A binder at this site must pair with a spread of acidic side chains while covering exposed aromatic and aliphatic patches across helices, strands and loops. Burying a carboxylate without a partner is costly, so shape and polarity have to be matched together. The target is protein archease from the TACK group, and the binder is an antibody Fv.

Target sequence: MKRFEFLEHTSDAYVAAYGRTLEEAFENAALAMFEVMTDTSKVEPRERFEVSATGFDLYSLLYNWLEELLIIYYVNNVLLSRFKVREIAREGEEYHIAGEAYGEPFDPSRHEQRVEVKAVTYSLMEIKEKDGEYEVRVVFDI

Starting design: VH: QVQLQQSGAELVRPGTSVKVSCKASGYKFTDGDMEWIKQRPGQGLEWIGVIGPHRGRTNYNEKFRVKATLTADKSSSTAYMQLSSLTSDDSAVYFCARRPLFYWGQGTLVTVSA VL: DIVMTQAAPSVPVTPGESVSISCRSSKSMDDKFYVDRLFWFLQRPGQSPQVLIYRIDWTVSGVPDRFSGSGSGTAFTLRISRVEAEDVGVYYCMQEYRRPLTFGSGTRLEIK

The predicted pose of the binder on its target:
Amino acid sequence: MKRFEFLEHTSDAYVAAYGRTLEEAFENAALAMFEVMTDTSKVEPRERFEVSATGFDLYSLLYNWLEELLIIYYVNNVLLSRFKVREIAREGEEYHIAGEAYGEPFDPSRHEQRVEVKAVTYSLMEIKEKDGEYEVRVVFDI
Amino acid sequence: QVQLQQSGAELVRPGTSVKVSCKASGYKFTDGDMEWIKQRPGQGLEWIGVIGPHRGRTNYNEKFRVKATLTADKSSSTAYMQLSSLTSDDSAVYFCARRPLFYWGQGTLVTVSA
Amino acid sequence: DIVMTQAAPSVPVTPGESVSISCRSSKSMDDKFYVDRLFWFLQRPGQSPQVLIYRIDWTVSGVPDRFSGSGSGTAFTLRISRVEAEDVGVYYCMQEYRRPLTFGSGTRLEIK
């Protein structure tokens, strides 16, 4: 199964990310976001960051999951290359996500500088299941 | 830079409605959820609810579910909160705030007076 | 609803000294789904609240390093070392791990 693919878009990065679970699709959306910015295969998963978020629906959960990761990137000056969503759960009206991300400090001698993701957007966002597989779509503002 | 410009102070009568606006600039309006918060003098802060402006999805504090209606207009980059059936308990400053790090508007004073 | 309690409504402080402001939640933040969605805000006189700290102890860009946060479970602390006159205002904690979002009642920092 392909983890993600970039879709045609006139000005921003548009991604479809896939998984056999919703958790895996969220992981692969995160990987795609960092692939916009660098070659993630060259980013070593040395340092661990705990990540959690909530959402009032699955769209806001996906948005907040990705935004927390982008905050880690900007605040800590790190690139991330491995993502684990331990659980996505609903409790009452609230969705929760807990997981972790791995990466290392940005090093311009080793890491490719493609284009920076400025923000996660709700534009064209989709979260869907077909035949027991999950697809999420998201546009990143570059 | 993110800026949230709210509409001006309102002096209104009990039993009427009021609509507060929050105009966003410095980011794409549909890129973030908008929270609304009430502050009565000396009584702290209360969360009213949230709107996701791209699809107009909302979630409300149950305390405000009947009192407040949140809407958004993508073409003007403006979020709105309507308060209905006003009473003196609704006299407060109302803030909009943009996620994820809570960039706050300047607040709108609503005064409900006979 | 999760109740956030700030037991002290005000804290007097001499400039240059350190102060701690406490916040307690009615439910533990040790939940495996959400463990660190606690914020601290400062509202200076006549201004909107501004975020100082998120995730218990992550200081927002532009906030002086004399502000720090700590805590776990149900008990959280904002520490201000070497208090300055510009630190006057009301400090609020807020939780974002379950809706409705709820704030503490606020603690006013006063220069004595």

All structures and binding changes here are computed, not measured. Binder residues carry H: or L: for the heavy or light chain, target residues have no prefix, and numbering is sequential along each chain. Each step is made on, and compared with, the running best, initially the starting design.

## Step 1: L:Arg99Gly

What does L:Arg99Gly do in CDR-L3?

Result: It is predicted to be strongly deleterious and is dropped. The arginine lies against Phe56 and Glu94, holding the latter through a salt bridge and a backbone hydrogen bond. With glycine, the complex cannot be modelled reliably, so loss of this anchor is only a likely explanation.

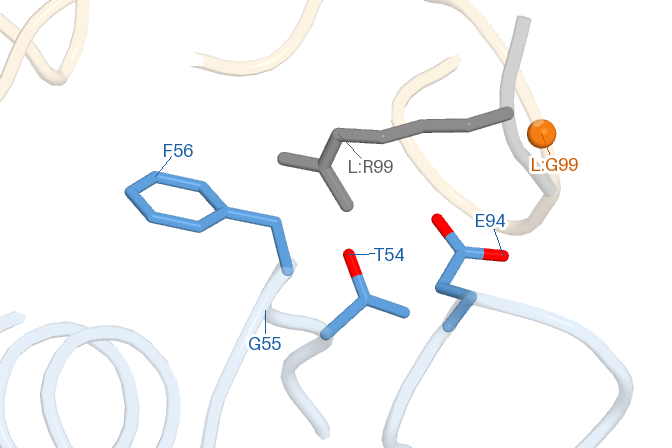
L:Arg99Gly, with the old residue in gray, the new in orange, and target residues Thr54, Gly55, Phe56 and Glu94 in blue. Throughout, dashed lines are the polar contacts of just the one model drawn; a bond that most other predictions lack is treated as absent in the text.

## Step 2: H:Thr30Ile/H:Pro100Asn

How does H:Thr30Ile/H:Pro100Asn, in CDR-H1 and CDR-H3, fare?

Result: The double mutant is predicted to bind more tightly and becomes the running best. Position H:30 only grazes Tyr122 before and after, while H:Asn100 trades proline's packing against Ile71 for glancing contact with Glu68 and Ile71.

The gains lie elsewhere: H:Arg99 forms a salt bridge with Glu67, H:Tyr27 meets Ala119, and L:Arg37 hydrogen-bonds to the Ser52 backbone. Removing proline may let CDR-H3 settle differently, but neither mutation can be credited alone.

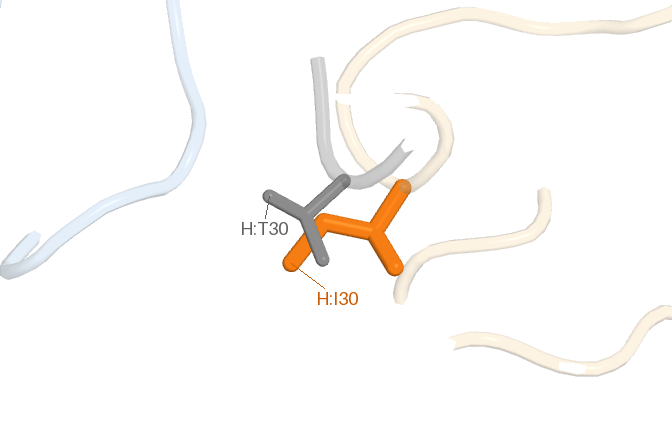
H:Thr30Ile, with no target residue close enough to draw.

## Step 3: L:Val35Pro

What follows from L:Val35Pro in CDR-L1?

Result: Weaker binding is predicted, so valine stays. Valine rests against Glu50 and hydrogen-bonds through its backbone to Ser52, whereas proline merely packs against Ser52. Proline has no amide hydrogen and restricts the backbone, which probably spoils pairing with this target strand.

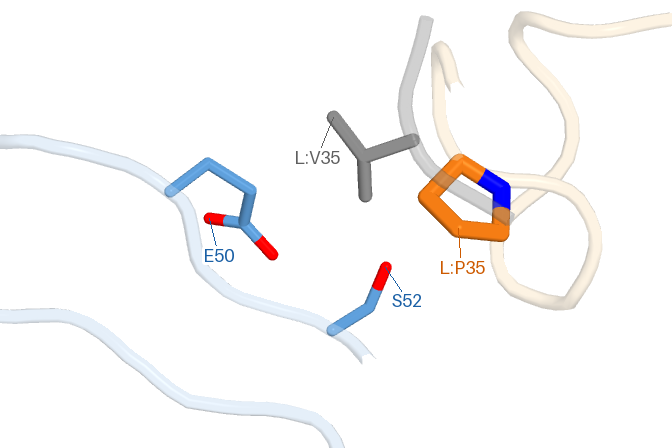
L:Val35Pro beside Glu50 and Ser52.

## Step 4: H:Gly26Arg

How does H:Gly26Arg in CDR-H1 affect binding?

Result: It is predicted to be neutral and is not kept. Glycine brushes Asp141, and arginine finds no lasting partner, so a nearby acid does not guarantee a salt bridge. Elsewhere, L:Tyr34 moves from His96 to Glu50, and H:Tyr27 leaves Ala119.

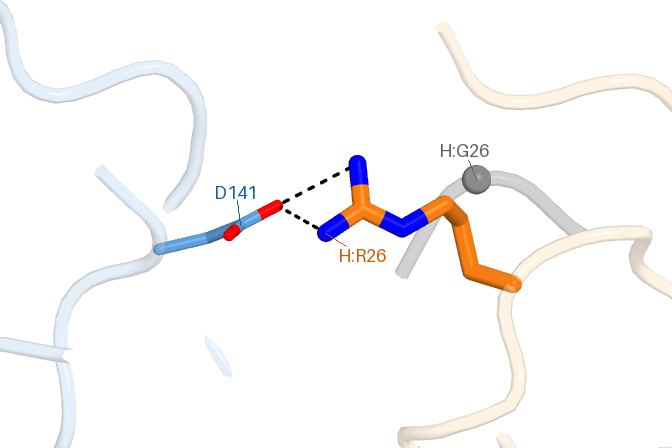
H:Gly26Arg near Asp141, with the old binder overlaid on the new pose.

## Step 5: H:Gly52Met

What is the effect of H:Gly52Met in CDR-H2?

Result: Predicted binding is about the same, and glycine stays. Methionine turns a faint contact with Phe56 into packing against Phe56 and Tyr122. Other gains include a backbone hydrogen bond between H:Asp31 and Tyr122, while H:Tyr27 loses Ala119. The contacts do not explain why the extra packing brings no benefit.

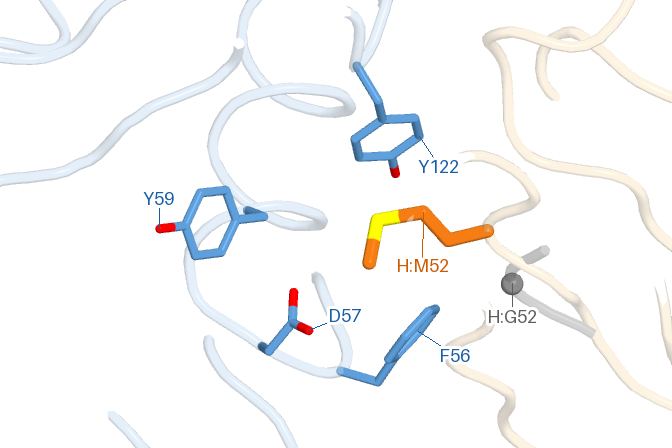
H:Gly52Met among Phe56, Asp57, Tyr59 and Tyr122.

## Step 6: L:Arg99Thr

How does CDR-L3 respond to L:Arg99Thr?

Result: The mutant is predicted to bind more weakly and is set aside. Threonine touches Glu94 and hydrogen-bonds to it, but the salt bridge is gone. A short, uncharged donor seems an incomplete substitute for arginine's reach and charge.

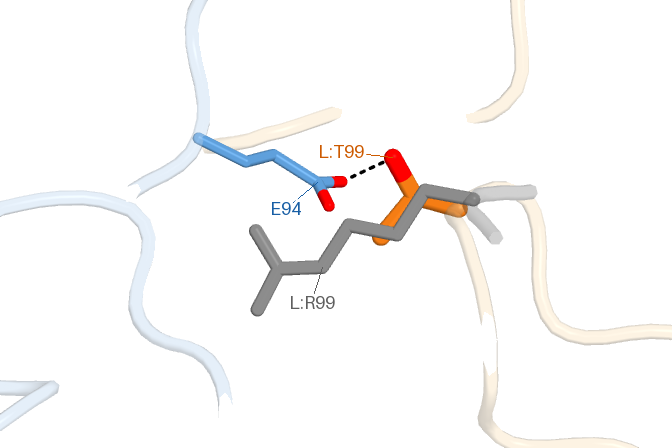
L:Arg99Thr beside Glu94, with the old binder overlaid on the new pose.

## Step 7: H:Arg57Trp

What happens with H:Arg57Trp in CDR-H2?

Result: The prediction is neutral, leaving the running best unchanged. Arginine lies against Phe56 and Asp57, while tryptophan lies against Phe56 and Ser60. Positive charge appears dispensable here when another flat side chain supplies comparable contact.

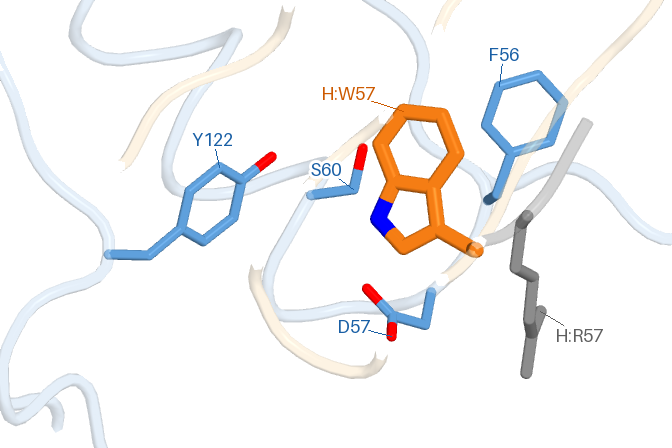
H:Arg57Trp with Phe56, Asp57, Ser60 and Tyr122.

## Step 8: H:Asp33Gly

What does H:Asp33Gly do in CDR-H1?

Result: It is predicted to be deleterious, so aspartate stays. Aspartate only skims Phe56, and glycine only skims Tyr122. Meanwhile H:Tyr27 loses Ala119, and L:Tyr97 replaces L:Tyr34 against His96. Direct contacts explain little, though glycine may loosen the loop.

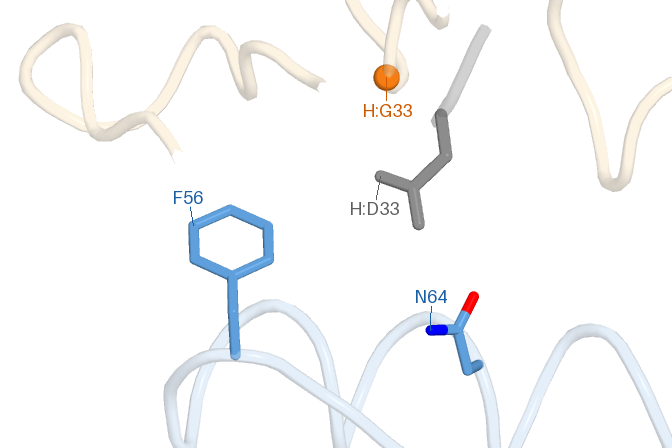
H:Asp33Gly near Phe56 and Asn64.

## Step 9: H:Arg99Leu

How does H:Arg99Leu in CDR-H3 fare?

Result: This design is predicted to bind much more weakly and is discarded. Arginine packs against Glu67, forms a salt bridge with it and hydrogen-bonds to the Lys118 backbone. Leucine keeps only the packing, and the binder shifts on the target. Offering a hydrocarbon to a carboxylate that had a charged partner probably accounts for much of the loss.

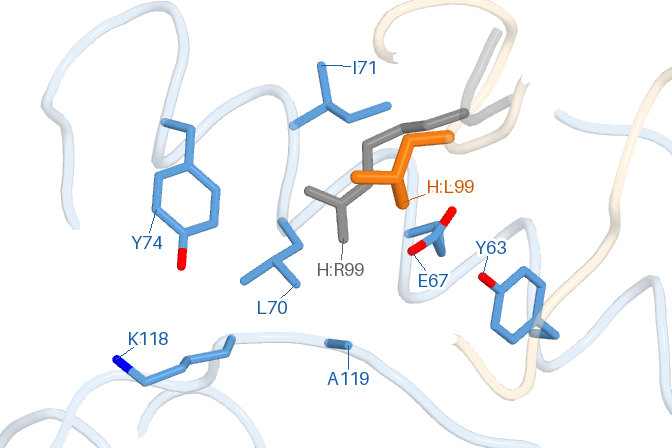
H:Arg99Leu with surrounding residues including Tyr63, Glu67, Ile71 and Lys118.

## Step 10: L:Arg99Asn

What comes of L:Arg99Asn in CDR-L3?

Result: A strongly deleterious effect is predicted, and arginine remains. The mutation removes the charge that pairs with Glu94, and no reliable binding arrangement emerges. Together, the glycine, threonine and asparagine variants suggest that this position needs length and positive charge.

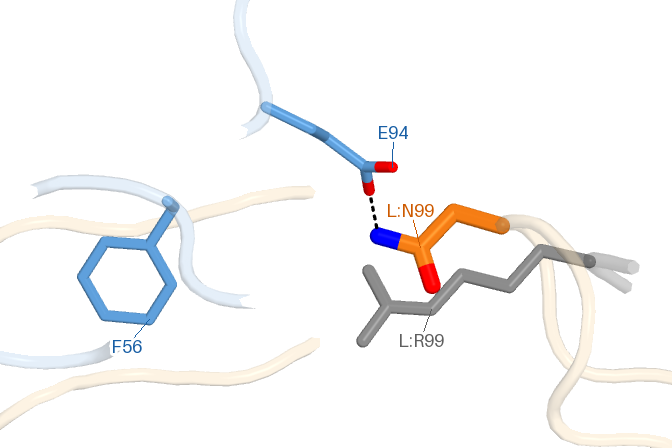
L:Arg99Asn beside Phe56 and Glu94.

## Step 11: H:Gly26Val

How does CDR-H1 respond to H:Gly26Val?

Result: Binding is predicted to be essentially unchanged, and valine is not adopted. It gives up glycine's faint contact with Asp141 and makes no stable one of its own. The changes elsewhere match those in step 5, which suggests small rearrangements unspecific to either mutation.

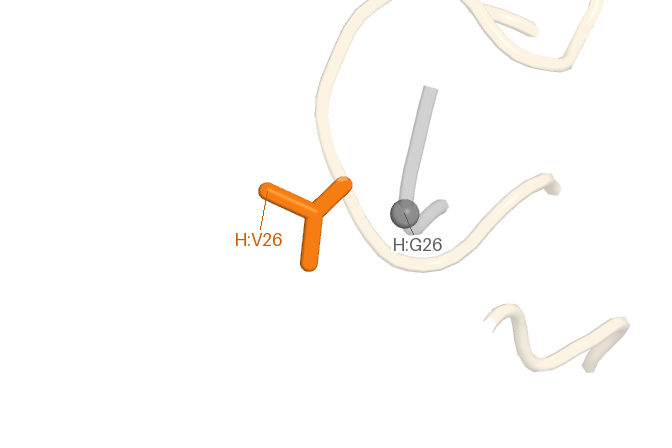
H:Gly26Val, with the old binder overlaid on the new pose and no target residue near enough to draw.

## Step 12: H:Arg57Ile

What is the effect of H:Arg57Ile in CDR-H2?

Result: Much weaker binding is predicted, so the mutation is dropped. Isoleucine keeps Phe56 but loses Asp57, although L:Trp58 gains Asn76. Tryptophan also loses Asp57, without penalty, so that loss alone cannot be the reason. The branched isoleucine may lack the flat shape and polar group needed to engage a second neighbour.

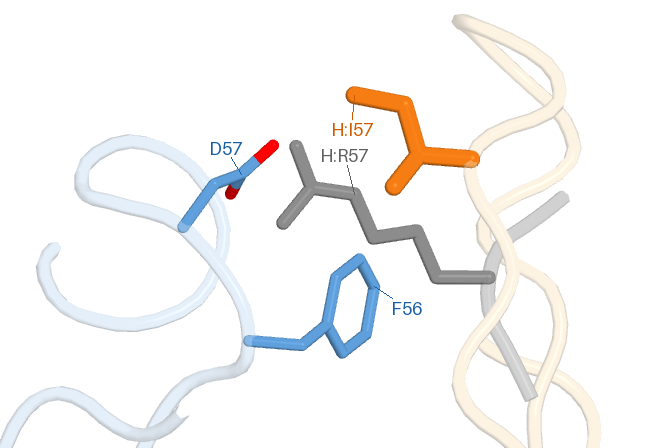
H:Arg57Ile beside Phe56 and Asp57.

## Step 13: L:Tyr54Lys

What happens with L:Tyr54Lys in the light-chain framework?

Result: It is predicted to be strongly deleterious, and tyrosine stays. Tyrosine covers Glu68 and Ile71 and hydrogen-bonds to Glu68, while lysine holds no persistent contact. A complementary charge on a flexible chain apparently cannot replace a ring seated against this helix.

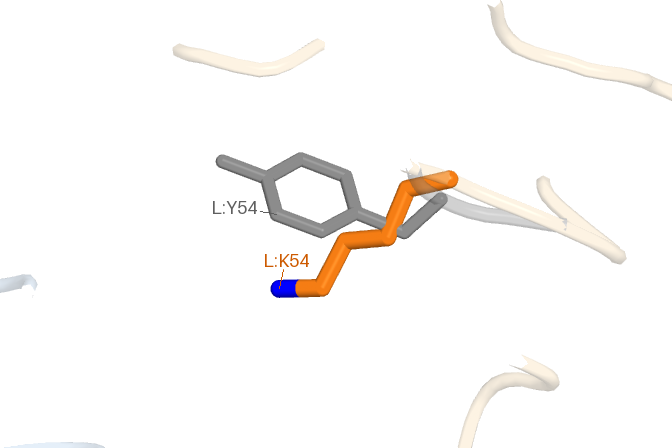
L:Tyr54Lys, with the old binder overlaid on the new pose and no target residue within drawing range.

## Step 14: H:Gly26Ser

What does H:Gly26Ser do in CDR-H1?

Result: It is predicted to be neutral and is not carried forward. Like arginine and valine, serine loses the brush with Asp141 and finds no steady partner. Among other shifts, L:Tyr54 loses its hydrogen bond to Glu68 and gains packing against Val75, hinting that its ring matters more than its hydroxyl.

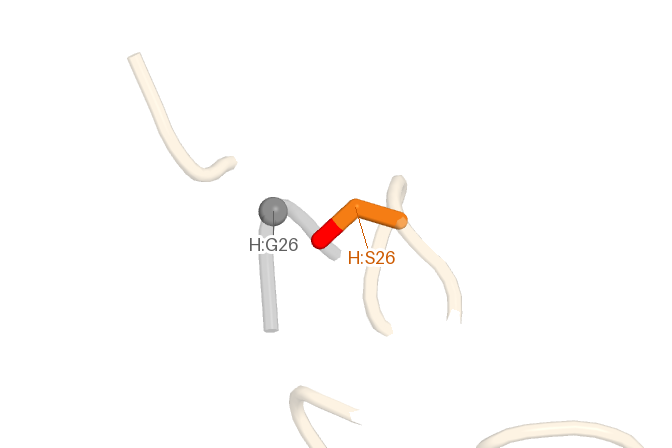
H:Gly26Ser, with no target residue close enough to show.

## Step 15: H:Arg57His

How does H:Arg57His in CDR-H2 affect binding?

Result: The mutant is predicted to bind more tightly and becomes the running best. Histidine retains arginine's packing against Phe56 and Asp57. L:Trp58 gains Asn76, but it also does so with isoleucine, making that an unlikely sole cause. A compact, flat, polar ring may fit both neighbours while giving up less flexibility than arginine.

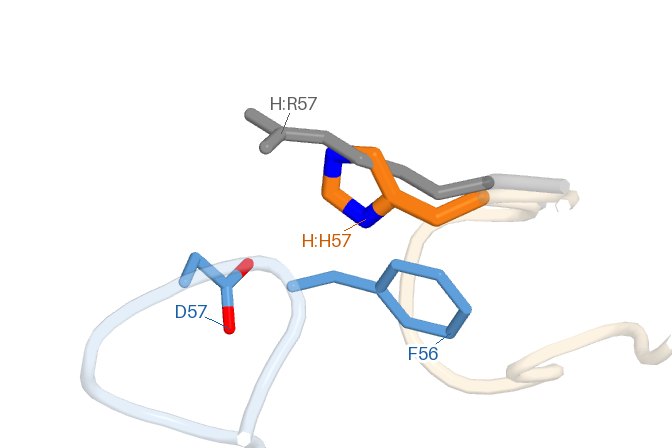
H:Arg57His beside Phe56 and Asp57.

## Step 16: L:Pro100Arg

What follows from L:Pro100Arg in CDR-L3?

Result: It is predicted to be beneficial and joins the running best. Neither residue makes lasting contact with the target. However, L:Arg98 regains the salt bridge to Glu91 seen in the starting design, L:Arg99 reaches Thr54, and L:Tyr34 hydrogen-bonds to Glu94, while H:Asn100 loses contact with Ile71. The effect is probably indirect, through a freer backbone or added positive charge near an acidic surface.

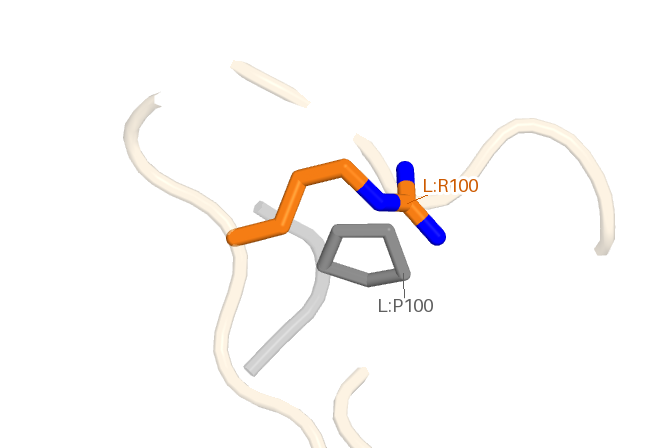
L:Pro100Arg, with no target residue near enough to draw.

## Step 17: L:Tyr34Pro/L:Arg98Tyr

How does L:Tyr34Pro/L:Arg98Tyr, in CDR-L1 and CDR-L3, fare?

Result: The pair is predicted to be strongly deleterious and is rejected. L:Pro34 touches Glu50 in place of tyrosine's packing against Thr54 and hydrogen bond to Glu94. L:Tyr98 lies against Thr54 and Glu94 but forfeits the Glu91 salt bridge.

Nearby, L:Lys32 switches from Glu87 to Glu91, and L:Phe33 loses its backbone hydrogen bond to Ser52. CDR-L1 seems to slip along the target, though the two mutations' effects cannot be separated.

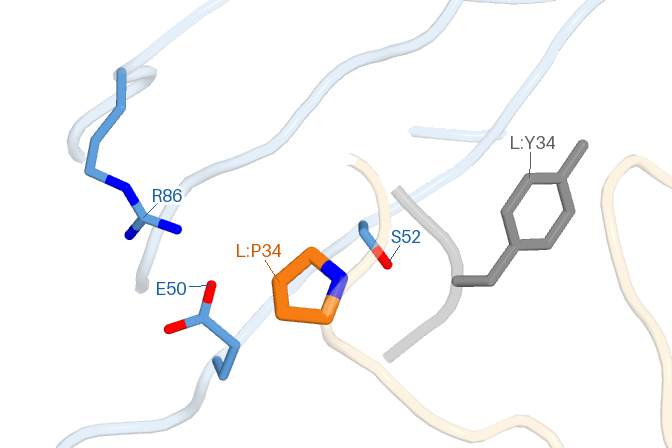
L:Tyr34Pro near Glu50, Ser52 and Arg86, with the old binder overlaid on the new pose.

## The overall best

The best design carries H:Thr30Ile/H:Arg57His/H:Pro100Asn/L:Pro100Arg. It is predicted to bind much more tightly than the start, with a confidently modelled interface.

Final design: VH: QVQLQQSGAELVRPGTSVKVSCKASGYKFIDGDMEWIKQRPGQGLEWIGVIGPHRGHTNYNEKFRVKATLTADKSSSTAYMQLSSLTSDDSAVYFCARRNLFYWGQGTLVTVSA VL: DIVMTQAAPSVPVTPGESVSISCRSSKSMDDKFYVDRLFWFLQRPGQSPQVLIYRIDWTVSGVPDRFSGSGSGTAFTLRISRVEAEDVGVYYCMQEYRRRLTFGSGTRLEIK

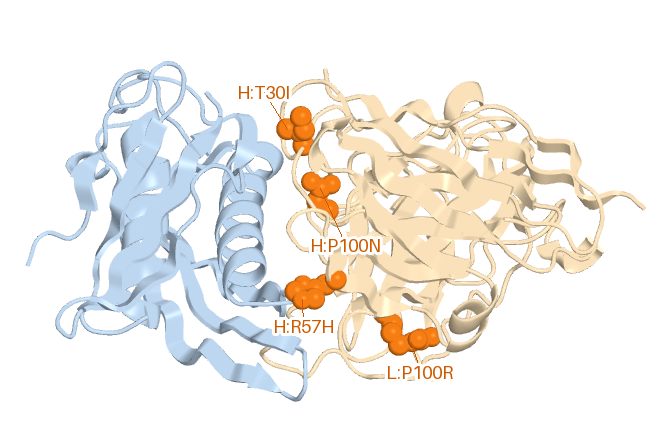
The final complex, with the target pale blue, the binder pale orange, and side chains that differ from the start as orange spheres.

## What this target wants

The predictions favor long, positive side chains where they can reach an acid: H:Arg99 by Glu67 and L:Arg99 by Glu94. Both resist the replacements tried, although neither salt bridge appears in the final model, where L:Arg99 packs against Thr54, Phe56 and Glu94, and H:Asn100 hydrogen-bonds to Glu67. That model pairs L:Lys32 with Glu87, L:Arg37 with Glu68, L:Arg98 with Glu91 and H:Arg55 with Asp57, none tested alone.

They also favor rings against the less polar patches, especially L:Tyr54 on Ile71 and histidine at H:57 beside Phe56 and Asp57. L:Phe33 and L:Trp58 add broad, untested packing, and L:Val35 supplies a backbone hydrogen bond to Ser52. Both CDR3 prolines at position 100 are replaced in the favored design, the heavy-chain one only alongside H:Thr30Ile.

The predictions disfavor shorter, uncharged residues at either position 99, proline at L:35, glycine at H:33, isoleucine at H:57, lysine at L:54 and the pair L:Tyr34Pro/L:Arg98Tyr. The side chains tried at H:26 and H:52 offer no predicted gain.